# Reading side-chain swaps in a minibinder for a molybdenum cofactor guanylyltransferase

The target is a probable molybdenum cofactor guanylyltransferase from Thermaceae, or possibly one domain of it: MEFSGAVLAGGQSRRFGQDKALYPYRGKPLLAWVLEGLAEASERFVVANRPYPIDALVYPDLWPGGGTMSGLHTALAQARHPWVAVAACDQPFLSRAYWRYLREHIQPGCLVVMAESKAGPEPLGALYHKSLEPLVLERLQGAHLKIQDLLETLPSVRLPVAELTPRFGEHLLANLNTLSELEALESGLDPLG

The starting design is a helical minibinder of 85 residues: MKLFEKFYGGISEDEVEELLEKVLRNNMKSFKRIEKKYGISFDDIYENYVKTFEKESEESGIFSKEEVKKILKEAEKLYKEFKKQ

In silico complex, binder last:
């Protein structure tokens, strides 16, 4: 099926003092790895409030000030296909196979397909139906910015992380903080002390 | 833009400028598409873009003030081009 791929970027890590999307990982910025995972998308774009000199479309927030909710809204508004893969810029392990697996779980009446950890549903690394755009905008306009509250109201397919990691790797949903901890352990440093 | 050269290695200043122009041009195309689809004014979308870019650049420090001015000058050139369409 045809789908749109959106990467939400522009966040800055206070721990590392730099743009998360541009953090180097194995010779490339994290953003490049995330875009490679979306290579089967009919279109791919980055949502960011600053330009990146990359060979990809970069769209600013249409309704800024709402963090992840602003990025999600812009992804749904800009997407040309009904189903939209929405990834964080610092999750480099979301592979082509992972996105294919999520698309295989789209069901009638479902508006979201997402991983679910012990902490709850994972809002990034998920598929959203673009028909959600007006609802996300309403939440932005009303300053109801907690994405977990939105997700609790939506018909969804939830895929337990425990069932995903045997297929796609222990660190499937790893972000920049997790990568930095893994790198510290590999260098012989123990982040727990 | 020296920041991007640092992260991509080997990319020339001319290549950075070409990619930035392409991104800014595609933004203007998307703003016109959003205006047509949702009825949000092209001028309002552009104004929000400028305000957001300035605010985030100030907060992040990733671009110098002169780099921000250069990018916004190019954006304004493209904005005027697309406003006539």
């Amino acid at each position: 099926m045809e789908f749109s791929g959106a990467v939400l970027a522009g966040g800055q890590s206070r721990r590392f003092g730099q743009d998360k999307a541009l953090y180097p990982y194995r010779g490339k910025p994290l953003l490049a790895w995330v875009l490679e995972g979306l290579a089967e998308a009919s279109e791919r774009f980055v949502v960011a409030n600053r330009p990146y000199p990359i060979d990809a479309l970069v769209y600013p927030d249409l309704w800024p000030g709402g963090g992840t909710m602003s990025g999600l809204h812009t992804a749904l508004a800009q997407a040309r296909h009904p189903w939209v893969a929405v990834a964080a810029c610092d999750q480099p392990f979301l592979s082509r196979a992972y996105w294919r697996y999520l698309r295989e779980h789209i069901q009638p009446g479902c508006l979201v397909v997402m991983a679910e950890s012990k902490a709850g549903p994972e809002p990034l690394g998920a598929l959203y139906h673009k028909s959600l755009e007006p609802l996300v905008l309403e939440r932005l306009q009303g300053a109801h910015l907690k994405i977990q509250d939105l997700l609790e109201t939506l018909p969804s397919v939830r895929l337990p992380v425990a069932e995903l990691t045997p297929r796609f790797g222990e660190h499937l949903l790893a972000n920049l903080n997790t990568l930095s901890e893994l790198e510290a352990l590999e260098s012989g440093l123990d982040p727990l002390g | 833009m020296k920041l991007f050269e640092k992260f991509y290695g080997g990319i020339s200043e001319d290549e950075v400028e070409e990619l930035l122009e392409k991104v800014l041009r595609n933004n203007m195309k998307s703003f016109k598409r959003i205006e047509k689809k949702y009825g949000i004014s092209f001028d309002d979308i552009y104004e929000n873009y400028v305000k957001t870019f300035e605010k985030e650049s100030e907060e992040s420090g990733i671009f110098s003030k002169e780099e921000v001015k250069k990018i916004l000058k190019e954006a304004e050139k493209l904005y005027k081009e697309f406003k006539k369409q």

The site consists mostly of target loops. A long stretch runs from Asn49 to Pro64, flanked by Arg14, Leu22 and Pro29 and by a patch around Gln78. The binder meets it mainly with its first three helices. Every structure and binding effect described here is computed, and none is measured.

Each candidate is made from the running best and compared with it, beginning with the starting design.

## 1. Asparagine 27 to tryptophan

Binder Asn27, in helix 2, only grazes target Val58, Tyr59 and Pro60. Does swapping it for tryptophan damage binding?

It does; predicted binding suffers, and the swap is dropped. The indole reaches target Asn49, Arg50, Pro51, Val58 and Pro60, and hydrogen-bonds to the Val58 backbone. However, binder Val16 and Leu20 lose target Pro53, suggesting that the bulky ring gains contacts at its neighbours' expense.

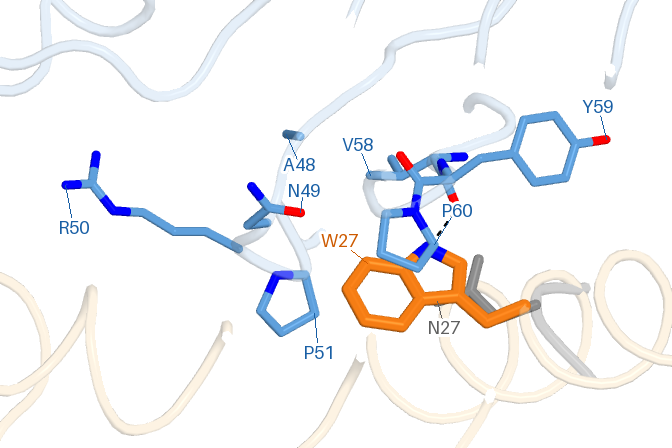
Asparagine 27 to tryptophan near target Pro51, Val58 and Pro60, with the old side chain gray, the new one orange and target residues blue. The close-ups each come from a single predicted structure, whose polar contacts are dashed; a bond that most other predictions lack is treated as absent in the text.

## 2. Lysine 37 to glutamate and glutamate 56 to alanine

Binder Lys37, in helix 2, sits near the like-charged target Lys130, while Glu56, in helix 3, hydrogen-bonds to target Asn49. Would these swaps hurt the binder's grip?

Yes, they are predicted to weaken it greatly, and neither is kept. No reliable bound arrangement emerges. Alanine cannot make the hydrogen bond, which may outweigh any relief of repulsion, but the two effects cannot be separated.

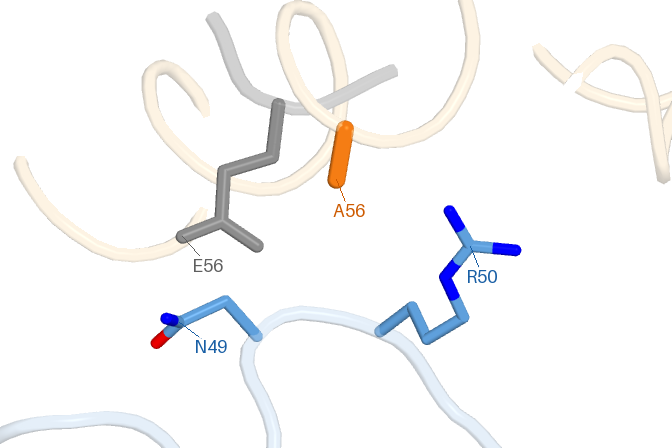
Glutamate 56 to alanine beside target Asn49 and Arg50.

## 3. Serine 60 to aspartate

Binder Ser60, in helix 3, brushes target Gln12 and Arg50. Is aspartate here likely to be harmful?

No, it is likely to be highly beneficial, and this candidate becomes the running best. Asp60 forms a salt bridge with target Arg50, and binder Leu24 gains contact with target Pro51. The likely explanation is that a carboxylate turns a marginal contact into a favourable charge pair.

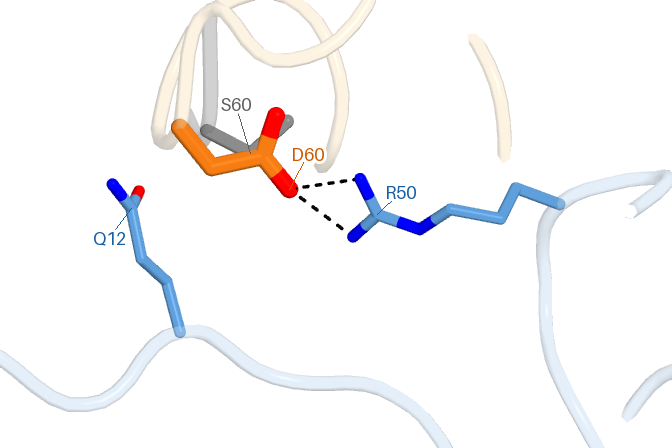
Serine 60 to aspartate with target Gln12 and Arg50.

## 4. Tyrosine 8 to tryptophan and tyrosine 49 to histidine

Binder Tyr8, in helix 1, touches target Pro53 and Ile54 and hydrogen-bonds to the Pro53 backbone. Binder Tyr49, in helix 3, rests against target Pro60. How would a binder with both swaps fare?

Likely worse than the running best, which stays. Trp8 touches target Pro29 and Ile54 but loses Pro53, while His49 still meets Pro60. Binder Phe7 also loses target Pro29. The missing hydrogen bond may matter, though either swap could be responsible.

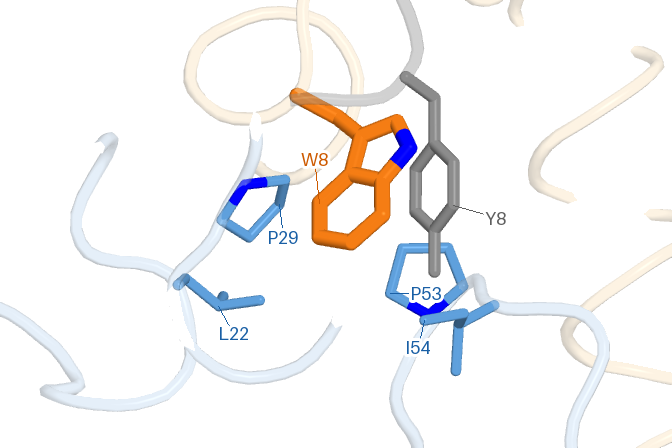
Tyrosine 8 to tryptophan among target Leu22, Pro29, Pro53 and Ile54, with the old binder overlaid on the new pose.

## 5. Phenylalanine 7 to lysine and lysine 22 to glutamine

Binder Phe7, in helix 1, lies against target Leu22, Pro24 and Pro29. Binder Lys22, in helix 2, forms a salt bridge with target Asp55. Suppose both swaps are introduced: what happens to binding?

It would probably weaken sharply, so both are discarded. Lys7 finds no lasting contact, and Gln22 hardly reaches target Asp55. A hydrophobic contact and a charge pair disappear together, and either loss could explain the decline.

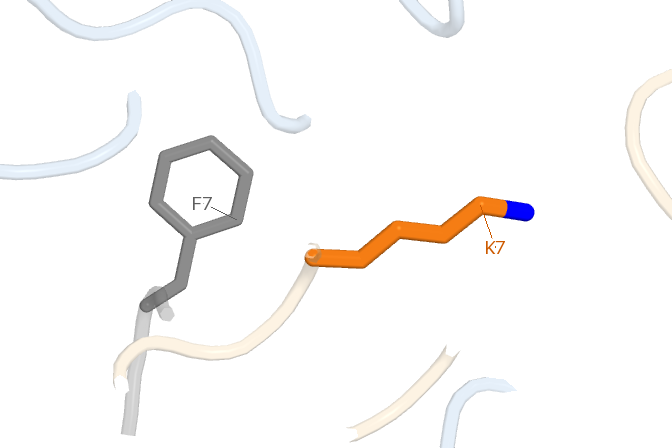
Phenylalanine 7 to lysine, with the old binder overlaid on the new pose and no target residue near enough to draw.

## 6. Leucine 3 to glutamate and lysine 22 to glycine

Binder Leu3, in a loop at the start of the chain, touches target Leu22, and binder Lys22 pairs with target Asp55. With both swaps, does the binder hold on as well as before?

No, it is predicted to hold on far less well, and the candidate is set aside. Its position on the target becomes uncertain. Glutamate is a poor partner for leucine, while glycine removes the salt bridge and may loosen helix 2. Either could contribute.

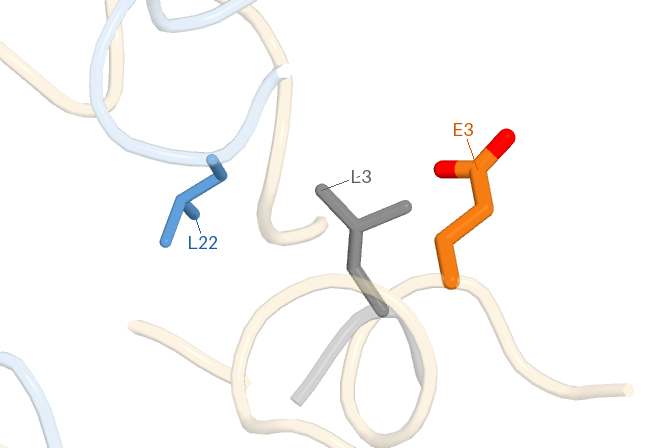
Leucine 3 to glutamate beside target Leu22, overlaid on the earlier pose.

## 7. Leucine 19 to methionine

Binder Leu19, in helix 2, contacts target Pro53, Ile54 and Asp55. Does the swap to methionine damage binding?

It does; predicted binding suffers badly, and leucine stays. Met19 retains only target Pro53. Both residues are hydrophobic, so shape is the likely issue: branched leucine seems to cover this surface better than a slender, flexible chain.

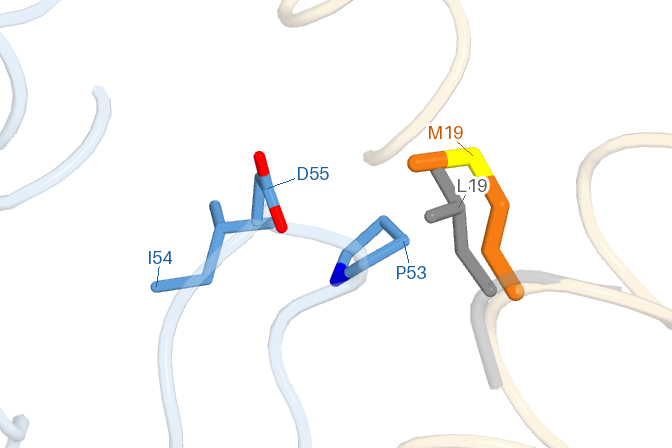
Leucine 19 to methionine with target Pro53, Ile54 and Asp55.

## 8. Phenylalanine 53 to glycine

Binder Phe53, in helix 3, presses against target Arg50 and Pro51. Would glycine here hurt the binder's grip?

Yes, it is expected to weaken binding severely, and it is not kept. The complex can no longer be modelled with confidence. Removing the ring probably leaves a hollow at the interface, and glycine may also destabilize the helix.

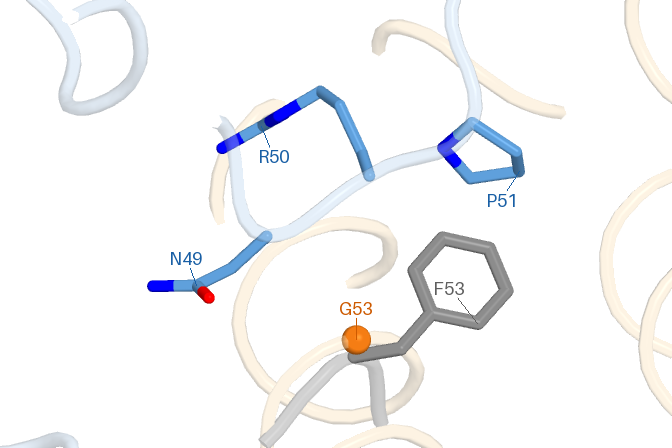
Phenylalanine 53 to glycine near target Asn49, Arg50 and Pro51, overlaid on the earlier pose.

## 9. Valine 23 to alanine and threonine 52 to valine

Binder Val23, in helix 2, touches target Pro51 and Val58, and Thr52, in helix 3, touches target Asn49. Are these swaps likely to be harmful?

No, together they are likely beneficial, giving a new running best. The binder shifts, with Ala23 nestling against target Pro51, Tyr52 and Pro53 while Val52 keeps Asn49. Binder Asn26 now hydrogen-bonds to the backbone of target Ile54 and Ala56, and binder Asn27 to that of Val58, although some contacts from binder Tyr8, Val16 and Leu19 lapse. The smaller residue may let helix 2 settle closer, but neither swap can be credited alone.

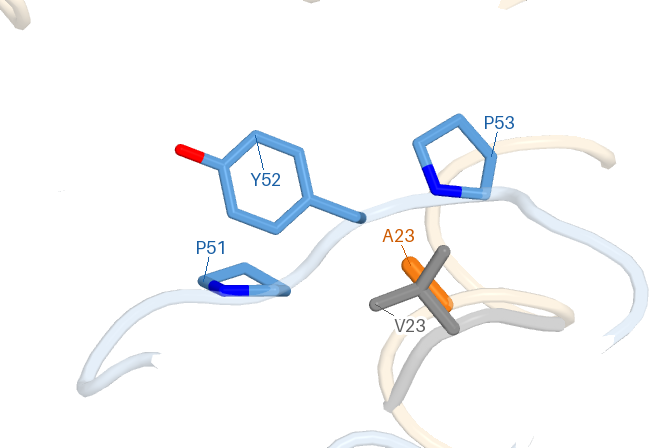
Valine 23 to alanine against target Pro51, Tyr52 and Pro53, with the old binder overlaid on the new pose.

## 10. Lysine 22 to alanine

Binder Lys22 now lies along target Pro53 and Ile54. Were it swapped for alanine, how would the binder fare?

Likely far worse than the running best, so lysine remains. No dependable pose is found. This swap isolates the position and suggests that lysine's length, charge or both matter, which also fits the candidates carrying glutamine and glycine here.

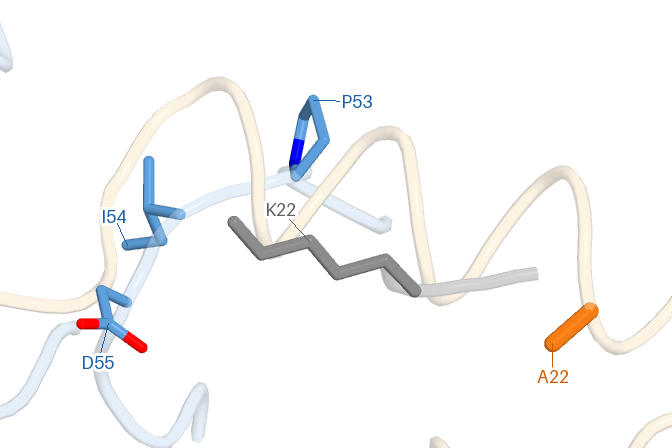
Lysine 22 to alanine near target Pro53, Ile54 and Asp55, overlaid on the earlier pose.

## 11. Valine 52 to tyrosine

Binder Val52 sits against target Asn49. Suppose tyrosine takes its place: what happens to binding?

It would probably weaken, and valine is retained. Tyr52 keeps target Asn49 and adds Pro64, so the contacts do not explain the decline. The position may simply suit a compact side chain.

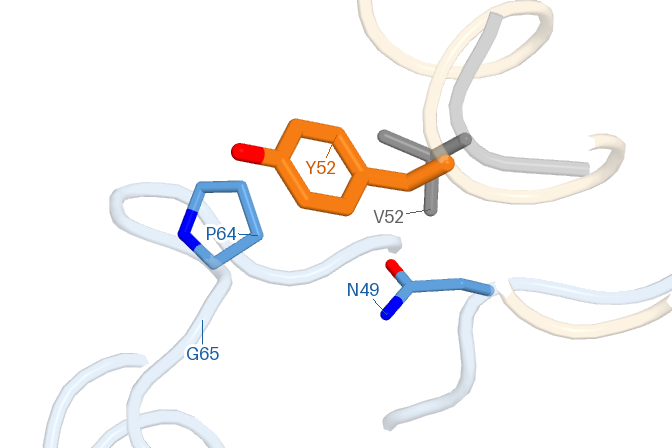
Valine 52 to tyrosine with target Asn49, Pro64 and Gly65.

## 12. Glutamate 56 to aspartate

Binder Glu56 hydrogen-bonds to target Asn49. Does the aspartate variant hold on as well as before?

No, its predicted hold is much weaker, and it is dropped. Asp56 only skims target Arg14, Asn49 and Arg50, and binder Ile62 loses target Gly17. The charge is unchanged, so the shorter chain probably lacks the reach for the hydrogen bond.

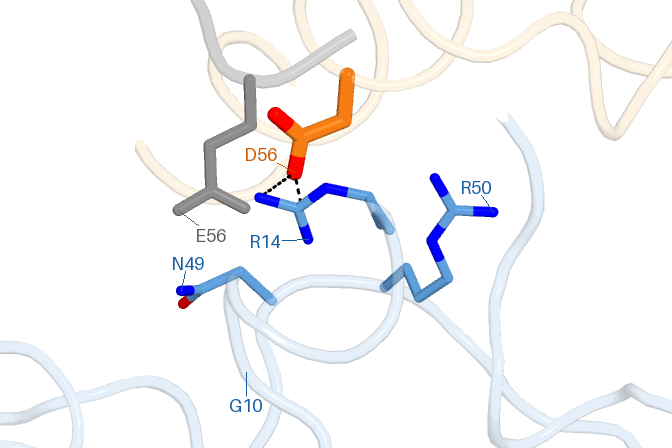
Glutamate 56 to aspartate among target Arg14, Asn49 and Arg50.

## 13. Alanine 23 to phenylalanine

Binder Ala23 fits against target Pro51, Tyr52 and Pro53. Does swapping it for phenylalanine damage binding?

It does; predicted binding falls steeply, and alanine stays. The binder moves, and Phe23 meets target Arg50, Pro51 and Val58. New hydrogen bonds form to target Gln78 and Glu133, but binder Asn26 loses its bonds to the target backbone and Leu24 loses target Pro51. The ring seems to wedge helix 2 out of its close fit.

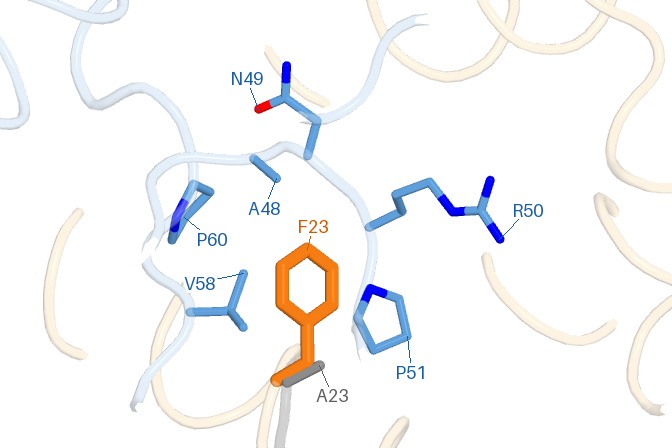
Alanine 23 to phenylalanine near target Arg50, Pro51 and Val58, with the old binder overlaid on the new pose.

## 14. Tyrosine 8 to lysine

Binder Tyr8 touches target Pro53 and hydrogen-bonds to its backbone. Would lysine hurt the binder's grip?

Yes, the modelled binding weakens greatly, and tyrosine is kept. Lys8 makes no persistent contact, and binder Ala23 loses target Pro51 through Pro53. Tyrosine's combination of ring and hydroxyl may help seat the binder, since the tryptophan variant also loses Pro53.

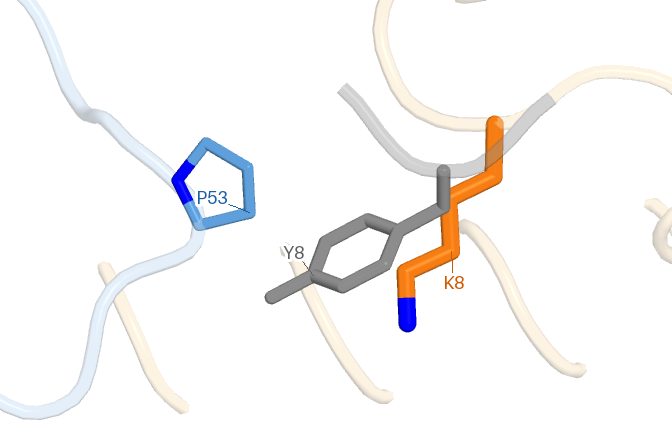
Tyrosine 8 to lysine beside target Pro53.

## 15. Arginine 33 to tyrosine and glutamate 56 to aspartate

Binder Arg33, in helix 2, lies across target Leu57 and Tyr59, near the like-charged Arg80. Binder Glu56 bonds to target Asn49. Is this pair of swaps likely to be harmful?

Yes, likely very harmful, and neither goes forward. Tyr33 touches target Tyr59 and Gln78, and Asp56 trades Asn49 for a salt bridge with target Arg14. Binder Ala23 loses its contacts. Asp56 alone already brings a large predicted decline, so the effect of Tyr33 remains unclear.

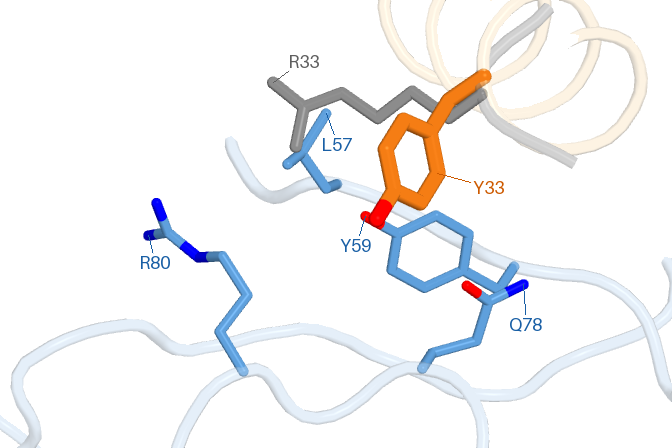
Arginine 33 to tyrosine among target Leu57, Tyr59, Gln78 and Arg80.

## 16. Leucine 24 to phenylalanine

Binder Leu24, in helix 2, leans on target Pro51. How would a binder with phenylalanine here fare?

Likely far worse than the running best, which stands. The pose changes, Phe24 has no stable target partner, and binder Ala23 loses its seat. Binder Tyr8 and Leu20 pick up target Pro51, apparently without compensating. The rigid ring probably fits poorly in leucine's space.

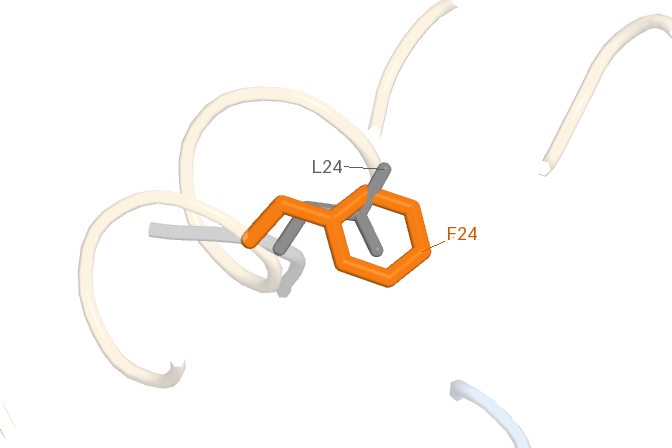
Leucine 24 to phenylalanine, with the old binder overlaid on the new pose and no target residue within drawing range.

## 17. Asparagine 26 to arginine and asparagine 27 to glutamine

In helix 2, binder Asn26 hydrogen-bonds to the backbone of target Ile54 and Ala56, and binder Asn27 to that of Val58. Suppose both swaps are made: what happens to binding?

It would probably weaken a great deal, so both asparagines stay. Arg26 exchanges the backbone bonds for a salt bridge with target Asp55 and contacts with Ala56 and Leu57, while Gln27 keeps the bond to Val58. The binder shifts and Ala23 loses its contacts. One or both longer chains may hold the helix away.

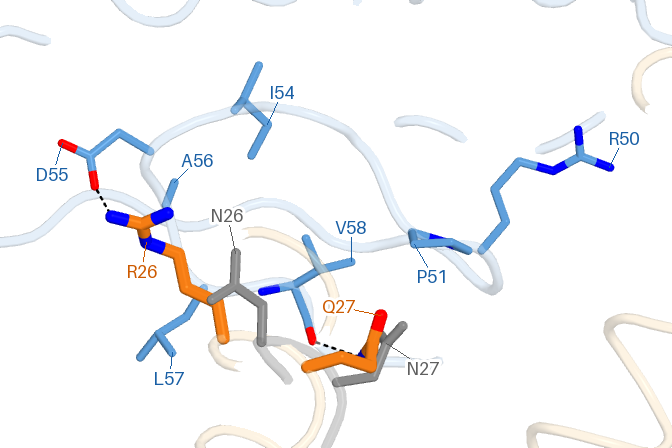
Asparagine 26 to arginine and asparagine 27 to glutamine along target Ile54 through Val58.

## 18. Tyrosine 38 to serine

Binder Tyr38, in helix 2, touches target Leu62 and hydrogen-bonds to the backbone of Ala77. Does the serine variant hold on as well as before?

Yes, and it is predicted to hold on even better, becoming the running best. Ser38 makes no regular target contact, but binder Lys37 gains a hydrogen bond to the backbone of target Ala79. Removing the ring may let this end of the helix settle, though the contacts explain the gain only partly.

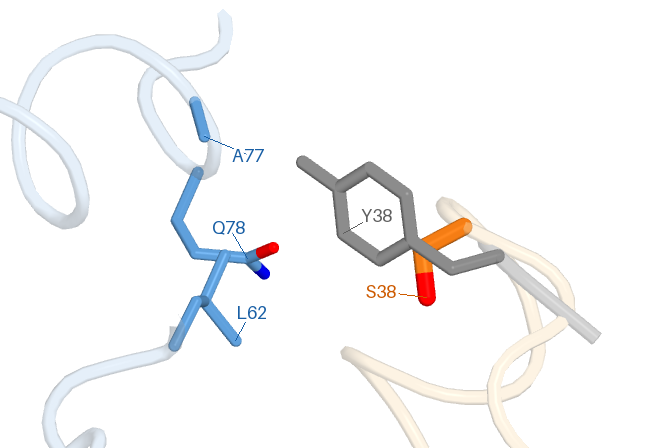
Tyrosine 38 to serine near target Leu62, Ala77 and Gln78.

## The overall best design

The best design carries serine 60 to aspartate, valine 23 to alanine, threonine 52 to valine and tyrosine 38 to serine. Its interface is confidently modelled, and its predicted binding is far better than that of the starting design.

Its sequence is: MKLFEKFYGGISEDEVEELLEKALRNNMKSFKRIEKKSGISFDDIYENYVKVFEKESEEDGIFSKEEVKKILKEAEKLYKEFKKQ

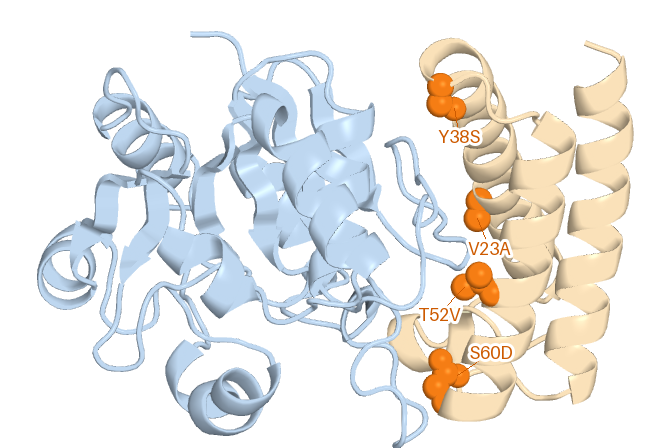
The final complex, with the target pale blue, the binder pale orange and side chains that differ from the start shown as orange spheres.

## What this target wants from a binder

The predictions favor a close fit between helix 2 and the target loop from Pro51 to Pro60. On the binder, that means a small residue at 23, leucines at 19 and 24, a long lysine at 22, and asparagines at 26 and 27 bonding to the target backbone. Binder Phe31 and Ile34 add hydrophobic contact around target Pro60, though neither is varied here. Position 38 does better with serine than with tyrosine.

On helix 3, they favor Phe53 against target Arg50 and Pro51, Asp60 paired with target Arg50, Glu56 reaching target Asn49, and a compact residue at 52. On helix 1, they favor keeping Tyr8, which ends up against target Pro29, and more tentatively Phe7 against target Leu22 and Pro24.

The swaps to avoid, according to these predictions, are those that put large rings at binder positions 23, 24, 27 or 52, shorten Lys22 or Glu56, or strip away the rings of Tyr8 or Phe53. An added contact or salt bridge is a poor bargain when it comes with the loss of helix 2's close fit.